The target was subunit PaaJ of phenylacetate-CoA oxygenase from Bacillales, or possibly one domain of it.

Target sequence: MDAEKQAVREALKSVEDPELPVSIVDLGIVENIDCGPEHIQVVLTPTFSGCPALEHIRKLVIGVLEEQFPGKRAEVGWSFTSSWTSQKISSDGETALKTYGIALAADGVVHCPYCGSKHIVRDSPFGSSLCKEIYYCKHCKNPFEKMKHLA

The site on the target spanned the loop around Pro18, helical positions including His56, Leu60 and Tyr100, the loop from Phe126 to Leu130, and strands carrying Asp123, Ile134 and Pro143. A 93-residue minibinder faced it with its first two helices.

Starting binder sequence: GRRERLKRYLRVERPRLRRLLAKANQSKADAIQAAFAARQYAETLENFLAETGSTDRDARSIRRLLLAIADGEVSPAAALKRYEELFERILRQ

Predicted starting complex, target first:
């Protein structure tokens, strides 16, 4: 039973957040996995993403699980009793964010994800998604993105 | 200015989009994720171009390419090749 639950968690690592290059497992939004002989039930915490992203993630999870566990029906529920925070992101998730130049302003202070410098300016309020802004690091001369609402 | 802001905007998009397109043939899930992301990128690029008043033809071609990816109208390999060509043309200017 624990081995099957772990196999499900591993399968879910192929499902990423549409806003962040991080799996839903490493993002810390998988709250519960319940496995039975004929079903898999997954409970997720909504993040900052809007309704289209939640349905996208739901459909993607169902597809991945039913493909990898034939003979089982997958169900996905959403828990609205707790709030997601960036503290739920795993160390692997943080590494991925730095690799792709995405800064989290968890304490309200933005640092360049490449070099750590505070010598940054906001270049554009419009990034690669509605939840991101573009910054420019004056120290290392790289543009990067910051999440608007993760503080 | 406007052109340097466009270049920086595209520089932040490129790494993730390249990764998603390179993976898109590996599974049905990867293809679905690439298509969803391409649609989001098309919307945000349109917002950026409108806000800055840009009329750059290659940037508008990137937006159309992103929508073609989202709609499954181009293969991921062809899309990546075309994207890199348009990106490089904008950078040279």
């Amino acid at each position: 039973m624990d081995a099957e639950k772990q196999a499900v968690r591993e399968a879910l690592k192929s499902v990423e957040d549409p806003e962040l290059p991080v799996s839903i497992v490493d993002l810390g939004i998988v709250e519960n996995i319940d496995c039975g002989p004929e079903h898999i039930q997954v409970v997720l915490t909504p993040t900052f993403s809007g309704c289209p992203a939640l349905e996208h993630i739901r459909k993607l999870v169902i597809g991945v699980l039913e493909e990898q566990f034939p003979g089982k029906r997958a169900e996905v529920g959403w828990s609205f009793t707790s709030s997601w925070t960036s503290q739920k992101i795993s160390s692997d998730g943080e590494t991925a964010l730095k690799t792709y130049g995405i800064a989290l302003a968890a304490d309200g202070v933005v640092h360049c994800p490449y070099c750590g410098s505070k010598h940054i300016v906001r270049d554009s309020p419009f990034g690669s998604s509605l939840c991101k802004e573009i910054y420019y690091c004056k120290h290392c001369k790289n543009p990067f993105e910051k999440m608007k609402h993760l503080a | 200015g406007r052109r340097e802001r466009l270049k920086r905007y595209l520089r932040v998009e490129r790494p993730r989009l390249r990764r998603l397109l390179a993976k898109a043939n590996q599974s049905k899930a990867d293809a679905i994720q690439a298509a969803f992301a391409a649609r989001q990128y098309a919307e945000t690029l349109e917002n950026f171009l409108a806000e800055t008043g840009s009329t750059d033809r290659d940037a508008r071609s990137i937006r159309r390419l992103l929508l073609a990816i989202a709609d499954g109208e181009v293969s991921p390999a062809a899309a990546l090749k075309r994207y890199e060509e348009l990106f490089e043309r904008i950078l040279r200017q």

All structures and effects came from comparing computed models, and none was measured. Each variant was built on and judged against the best design so far, termed the reference.

## Variant 1: Q33K

Q33K was predicted to weaken binding. In helix 2 of the binder, Gln33 had hydrogen-bonded to the backbone of target Ser14 and Glu16 and rested against Leu60. Lys33 kept none of this and touched only target Pro18. An amide can both donate and accept hydrogen bonds, which probably suited this backbone better than lysine's amine.

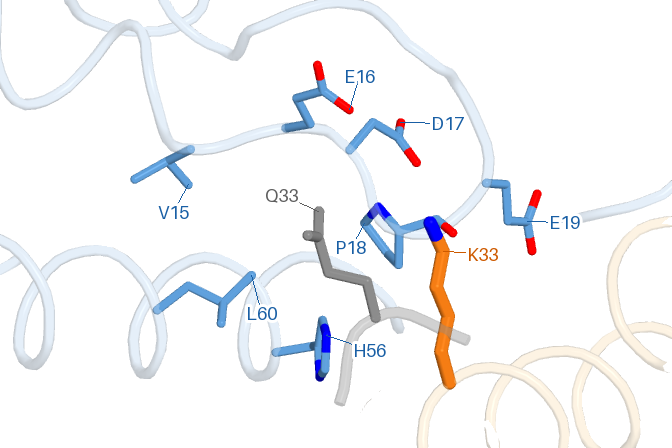
Q33K near target Glu16, Pro18 and Leu60, with the old side chain in gray, the new one in orange and target residues in blue. Each close-up shows one of several predicted models, with close polar atoms joined by dashes; only those that persist from model to model count as bonds in the text.

## Variant 2: R8Q and F36L

With R8Q and F36L together, predicted binding was greatly diminished. Binder Arg8, in helix 1, had formed a salt bridge with target Asp123 and lain against Tyr136, while binder Phe36, in helix 2, had covered target Pro18, Ala53 and His56. The variant could not be placed reliably on the target, so its contacts were unknown and neither substitution could be singled out.

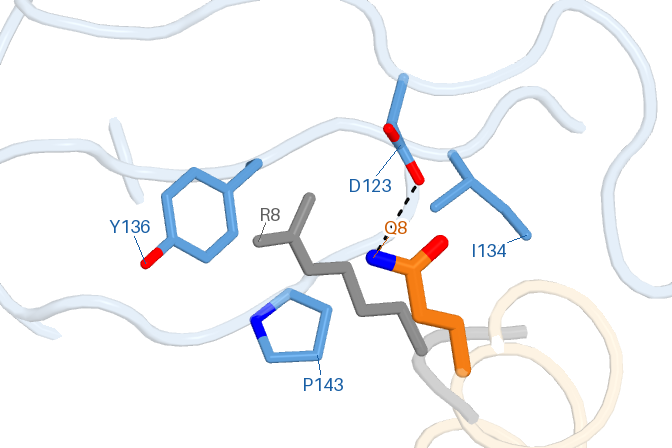
R8Q with target Asp123, Ile134, Tyr136 and Pro143.

## Variant 3: K23Y

Applied to the reference, K23Y disfavored binding in the model. Lys23, in helix 1 of the binder, had only grazed target Glu16, and Tyr23 made no persistent contact. Binder Pro15 also lost its contact with target Tyr100, as did the hydrogen bond from binder Arg19. A positive charge near Glu16 may have been useful even without a close pairing.

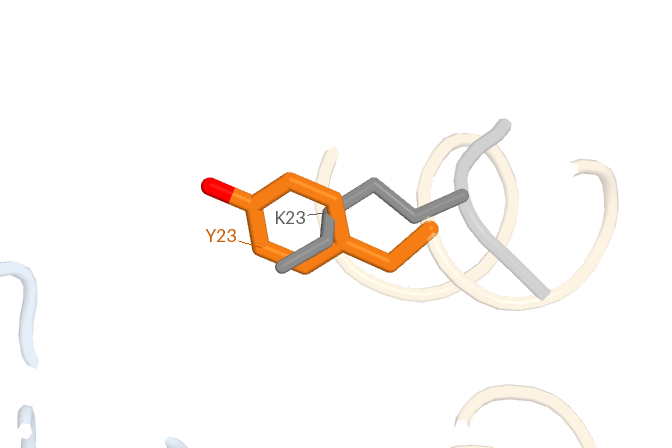
K23Y with the old binder overlaid on the new pose and no target residue near enough to draw.

## Variant 4: Y9F

The Y9F variant was predicted to be a better binder than the reference. In helix 1 of the binder, Phe9 lay against target Gly127 and Ile134 just as Tyr9 had. Elsewhere, binder Arg5 gained a hydrogen bond to the target Asp123 backbone, and binder Arg16 a salt bridge with target Glu16. The ring's contacts did not explain the gain, although a largely nonpolar patch may have favored losing the hydroxyl. Y9F was carried forward.

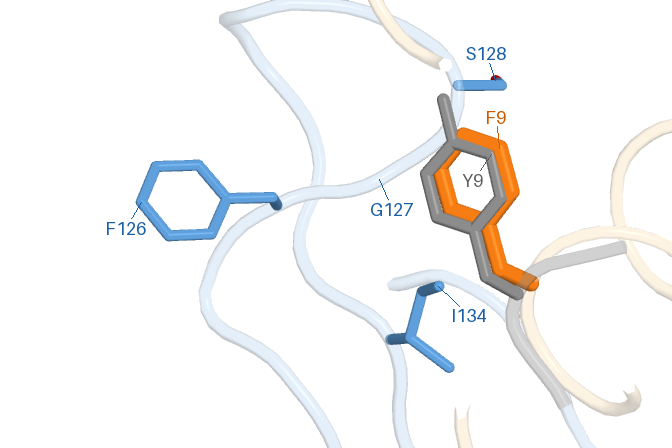
Y9F with target Phe126, Gly127, Ser128 and Ile134.

## Variant 5: Q33I

The computed effect of Q33I was to weaken binding sharply. Binder Ile33 still reached target Leu60 and touched Glu16, but its hydrocarbon side chain could not replace the hydrogen bonds from Gln33 to the Ser14 and Glu16 backbone. Together with Q33K, this suggested that the position depended on polar bonding more than on nonpolar contact. The reference retained Gln33.

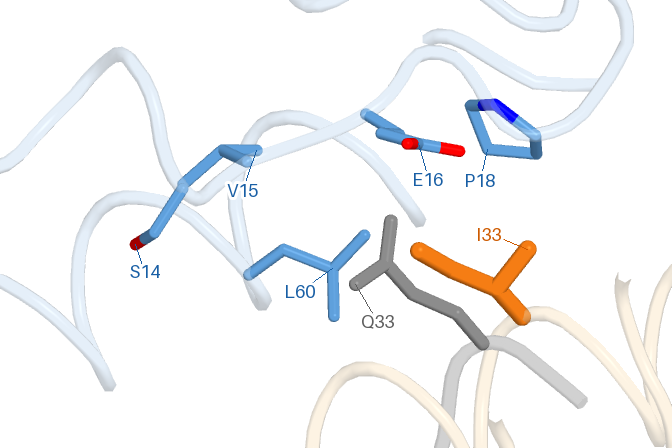
Q33I with target Ser14, Glu16, Pro18 and Leu60.

## Variant 6: R8I and T44S

In the R8I and T44S double mutant, predicted binding was roughly preserved. Binder Ile8 touched target Asp123, without the salt bridge or the Tyr136 and Pro143 contacts of Arg8. In helix 2, binder Ser44 kept the hydrogen bond that Thr44 had made to the target Ser128 backbone but lost contact with Ser129. The salt bridge thus appeared dispensable, at least in this pairing. Neither substitution was adopted.

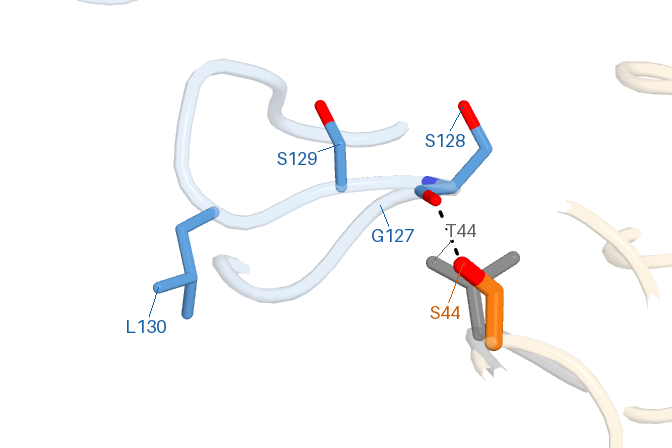
T44S beside the target loop from Gly127 to Leu130.

## Variant 7: R8W

On its own, R8W was predicted to disfavor binding strongly. Binder Trp8 lay against target Asp123, Tyr136 and Pro143 but formed no salt bridge, and binder Arg16 lost its contacts with target Glu16 and Pro21. Since isoleucine had been tolerated alongside T44S, loss of charge was an incomplete explanation. The bulky, rigid indole may have disturbed the seating of helix 1.

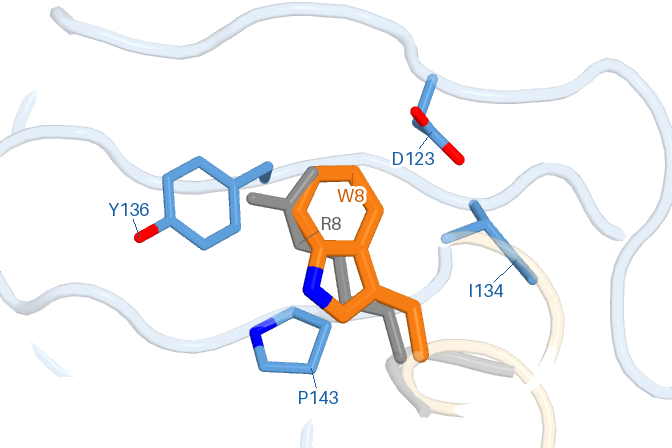
R8W with target Asp123, Ile134, Tyr136 and Pro143.

## Variant 8: V12I and Q40N

The variant combining V12I and Q40N was a worse binder than the reference in the prediction. Val12, in helix 1 of the binder, had nestled against target Ile134, Pro143, Phe144 and Glu145, and the larger Ile12 lost Ile134. In helix 2, binder Gln40 had hydrogen-bonded to target Glu19, which the shorter Asn40 only brushed. Either change in length could have been responsible.

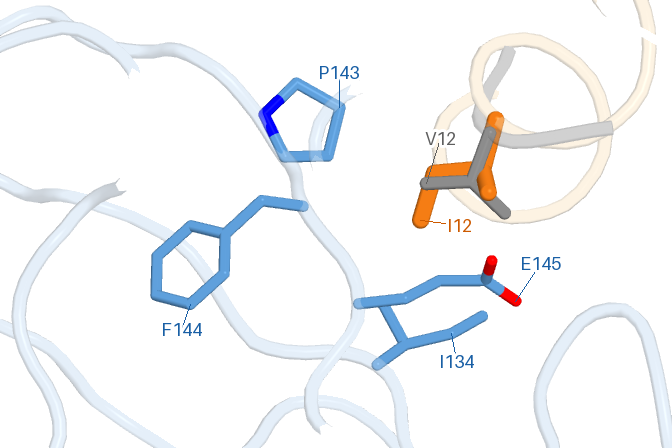
V12I with target Ile134, Pro143, Phe144 and Glu145.

## Variant 9: F36L

F36L alone left modelled binding essentially as it was. Binder Leu36 contacted target Pro18 and His56, as Phe36 did in the reference, so an aromatic ring seemed unnecessary there. This pointed to R8Q, or to the combination, as the source of the loss in variant 2, although that variant had also lacked Y9F. The reference kept Phe36.

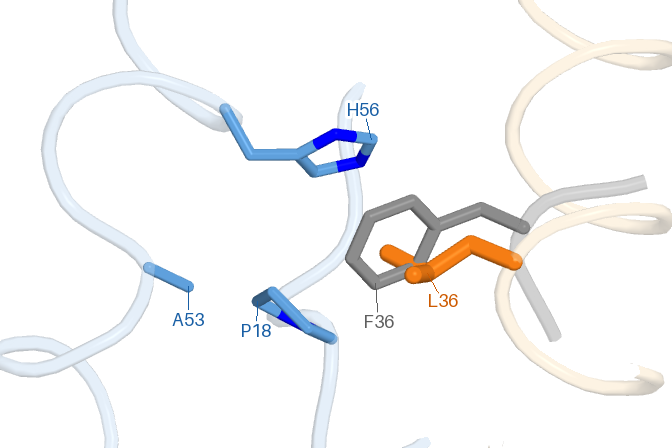
F36L with target Pro18, Ala53 and His56.

## Variant 10: V12Y and Y41S

When V12Y was paired with Y41S, predicted binding fell steeply. Binder Val12 had sat against the target strands, and binder Tyr41, in helix 2, against target Ser128. No dependable arrangement of the complex emerged, so the new contacts could not be read. Crowding at position 12 would fit the V12I variant too, but removal of the ring at position 41 was also a possible cause.

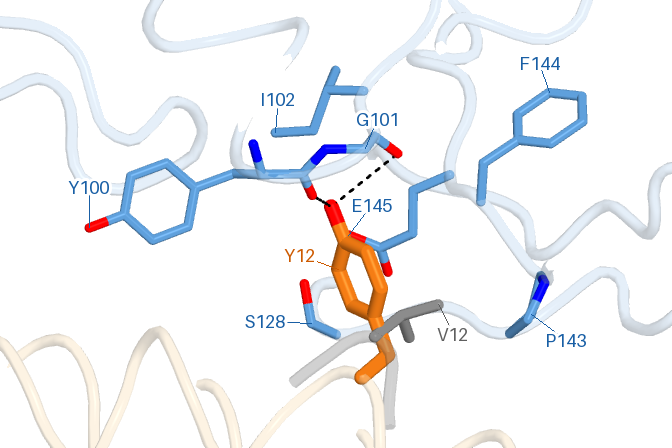
V12Y with target Tyr100, Ile102, Pro143, Phe144 and Glu145.

## Variant 11: F36Y and N47R

Added to the reference, F36Y and N47R favored binding in the model. Binder Tyr36 kept the contacts of Phe36 with target Pro18 and His56. Further along helix 2, Asn47 had scarcely reached target Leu130, whereas Arg47 lay against both Phe126 and Leu130, and binder Thr44 and Phe48 also gained contact with Phe126. Arginine's long side chain plausibly helped cover this hydrophobic loop, but its share was not isolated. Both substitutions were carried forward.

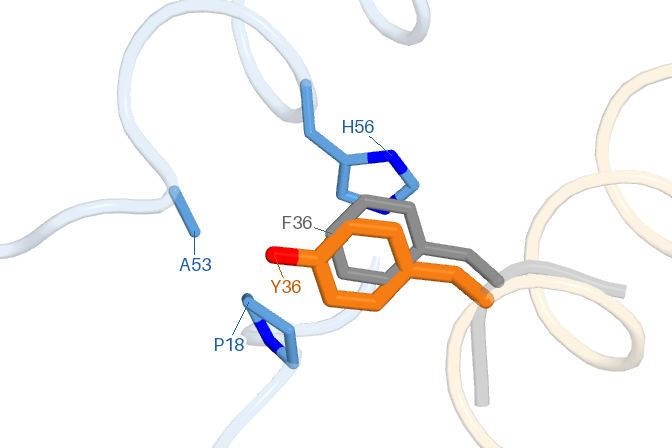
F36Y with target Pro18, Ala53 and His56.

## Variant 12: E13Q and Q40E

The E13Q and Q40E variant was predicted to bind about as well as the reference. In helix 1, binder Gln13 kept the contact with target Ser128 and removed the negative charge that Glu13 had held near target Glu145. Conversely, binder Glu40 replaced a hydrogen bond to target Glu19 with a close approach of like charges. These effects may have cancelled, or both may have been small. Neither substitution was retained.

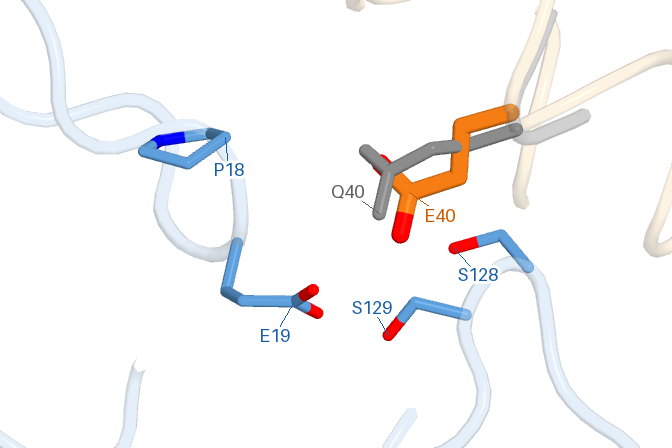
Q40E with target Pro18, Glu19, Ser128 and Ser129.

## Variant 13: D30A and Q33T

The joint effect of D30A and Q33T was to weaken predicted binding. In helix 2, binder Asp30 had been marginally in contact with target Ser14, and Ala30 had no lasting partner. Binder Thr33 touched only target Pro18, giving up Leu60 and the backbone hydrogen bonds of Gln33. Threonine was probably too short to make them, consistent with the other losses at this position, though D30A may have contributed.

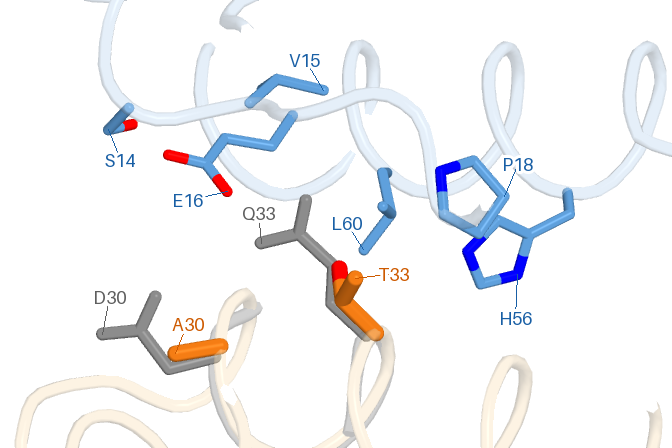
Q33T and D30A with target Ser14, Glu16, Pro18 and Leu60.

## Variant 14: P15R and Q40E

In the mutant carrying P15R and Q40E, computed binding was diminished. Pro15, in helix 1 of the binder, had rested on target Tyr100, while Arg15 instead touched and hydrogen-bonded to target Tyr114. Binder Glu40 again sat near the like charge of target Glu19. The new hydrogen bond evidently did not compensate, but the cost could have come from losing proline's contact, from Glu40 without E13Q, or from both.

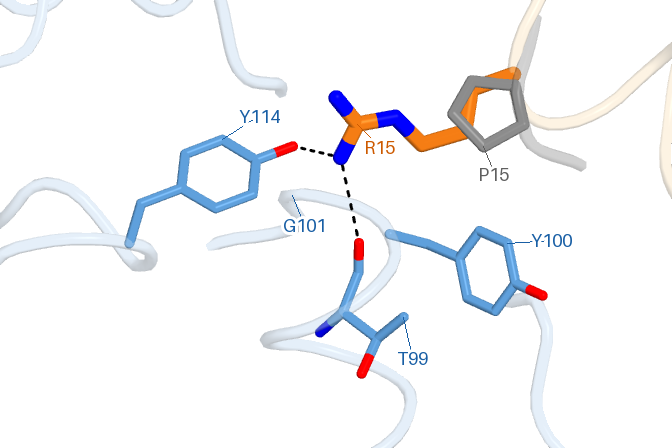
P15R with target Thr99, Tyr100, Gly101 and Tyr114.

## Variant 15: A37R and E73R

The A37R and E73R variant was predicted to be a better binder than the reference. Binder Ala37, in helix 2, had made no regular target contact, and Arg37 came near target Lys132, a like charge. Binder position 73, in a loop, had no stable contact before or after. These contacts did not explain the gain, which may have been indirect: binder Arg16 lost its hydrogen bond to the target Pro18 backbone but gained bonds to Ser128 and the Tyr100 backbone, along with contact with Ile102. Both substitutions were kept.

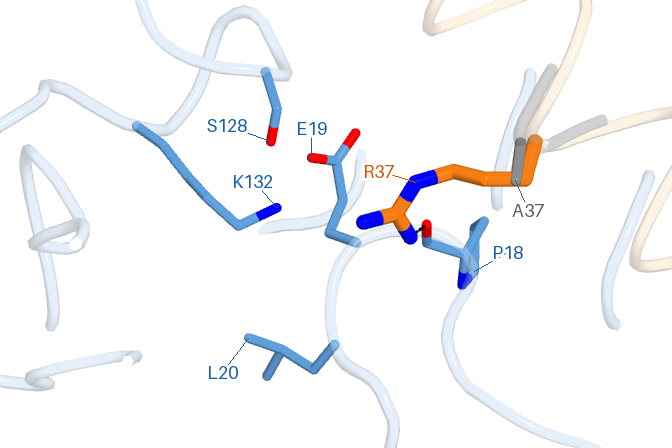
A37R with target Pro18, Glu19, Ser128 and Lys132.

## Resulting design

Variant 15 was the best design overall, carrying Y9F, F36Y, A37R, N47R and E73R. It was predicted to bind far better than the starting design, and its interface was modelled with confidence.

Final binder sequence: GRRERLKRFLRVERPRLRRLLAKANQSKADAIQAAYRARQYAETLERFLAETGSTDRDARSIRRLLLAIADGRVSPAAALKRYEELFERILRQ

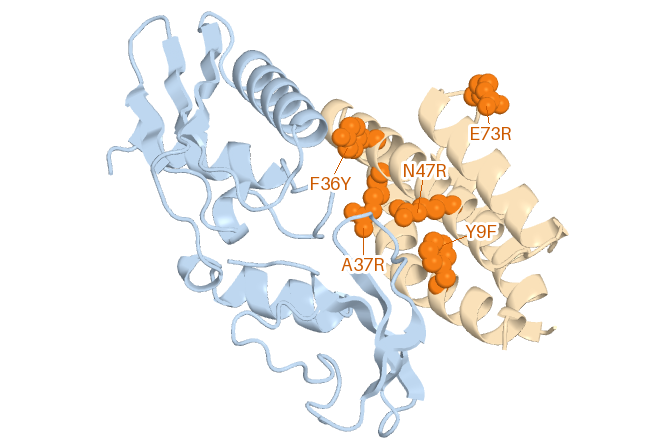
The final complex, with the target in pale blue, the binder in pale orange and the side chains that differ from the start as orange spheres.

## What the predictions favored

In binder helix 1, the predictions favored phenylalanine over tyrosine at position 9, against target Gly127 and Ile134, and a compact valine at position 12, against the strands. Binder Arg8 paired with target Asp123, although isoleucine passed in one combination. Binder Pro15 and Arg16 engaged target Tyr100, while binder Arg19 and Lys23 complemented target Glu16. Positions 16 and 19 were never varied.

In binder helix 2, the clearest preference was for glutamine at position 33, bonded to the backbone of target Ser14 and Glu16. Binder position 36 accepted an aromatic residue or leucine over target Pro18 and His56, and position 44 offered a small hydroxyl-bearing side chain to the target Ser128 backbone. Arginine at binder position 47, over target Phe126 and Leu130, was favored together with Tyr36, and arginines at 37 and 73 were likewise supported only as a pair.

The predictions argued against replacing binder Gln33 and against placing tryptophan at position 8 or tyrosine at position 23. With less certainty, because each was tested only in combination, they also disfavored glutamine at position 8, larger residues at 12, arginine at 15, and shorter side chains at 40 and 41.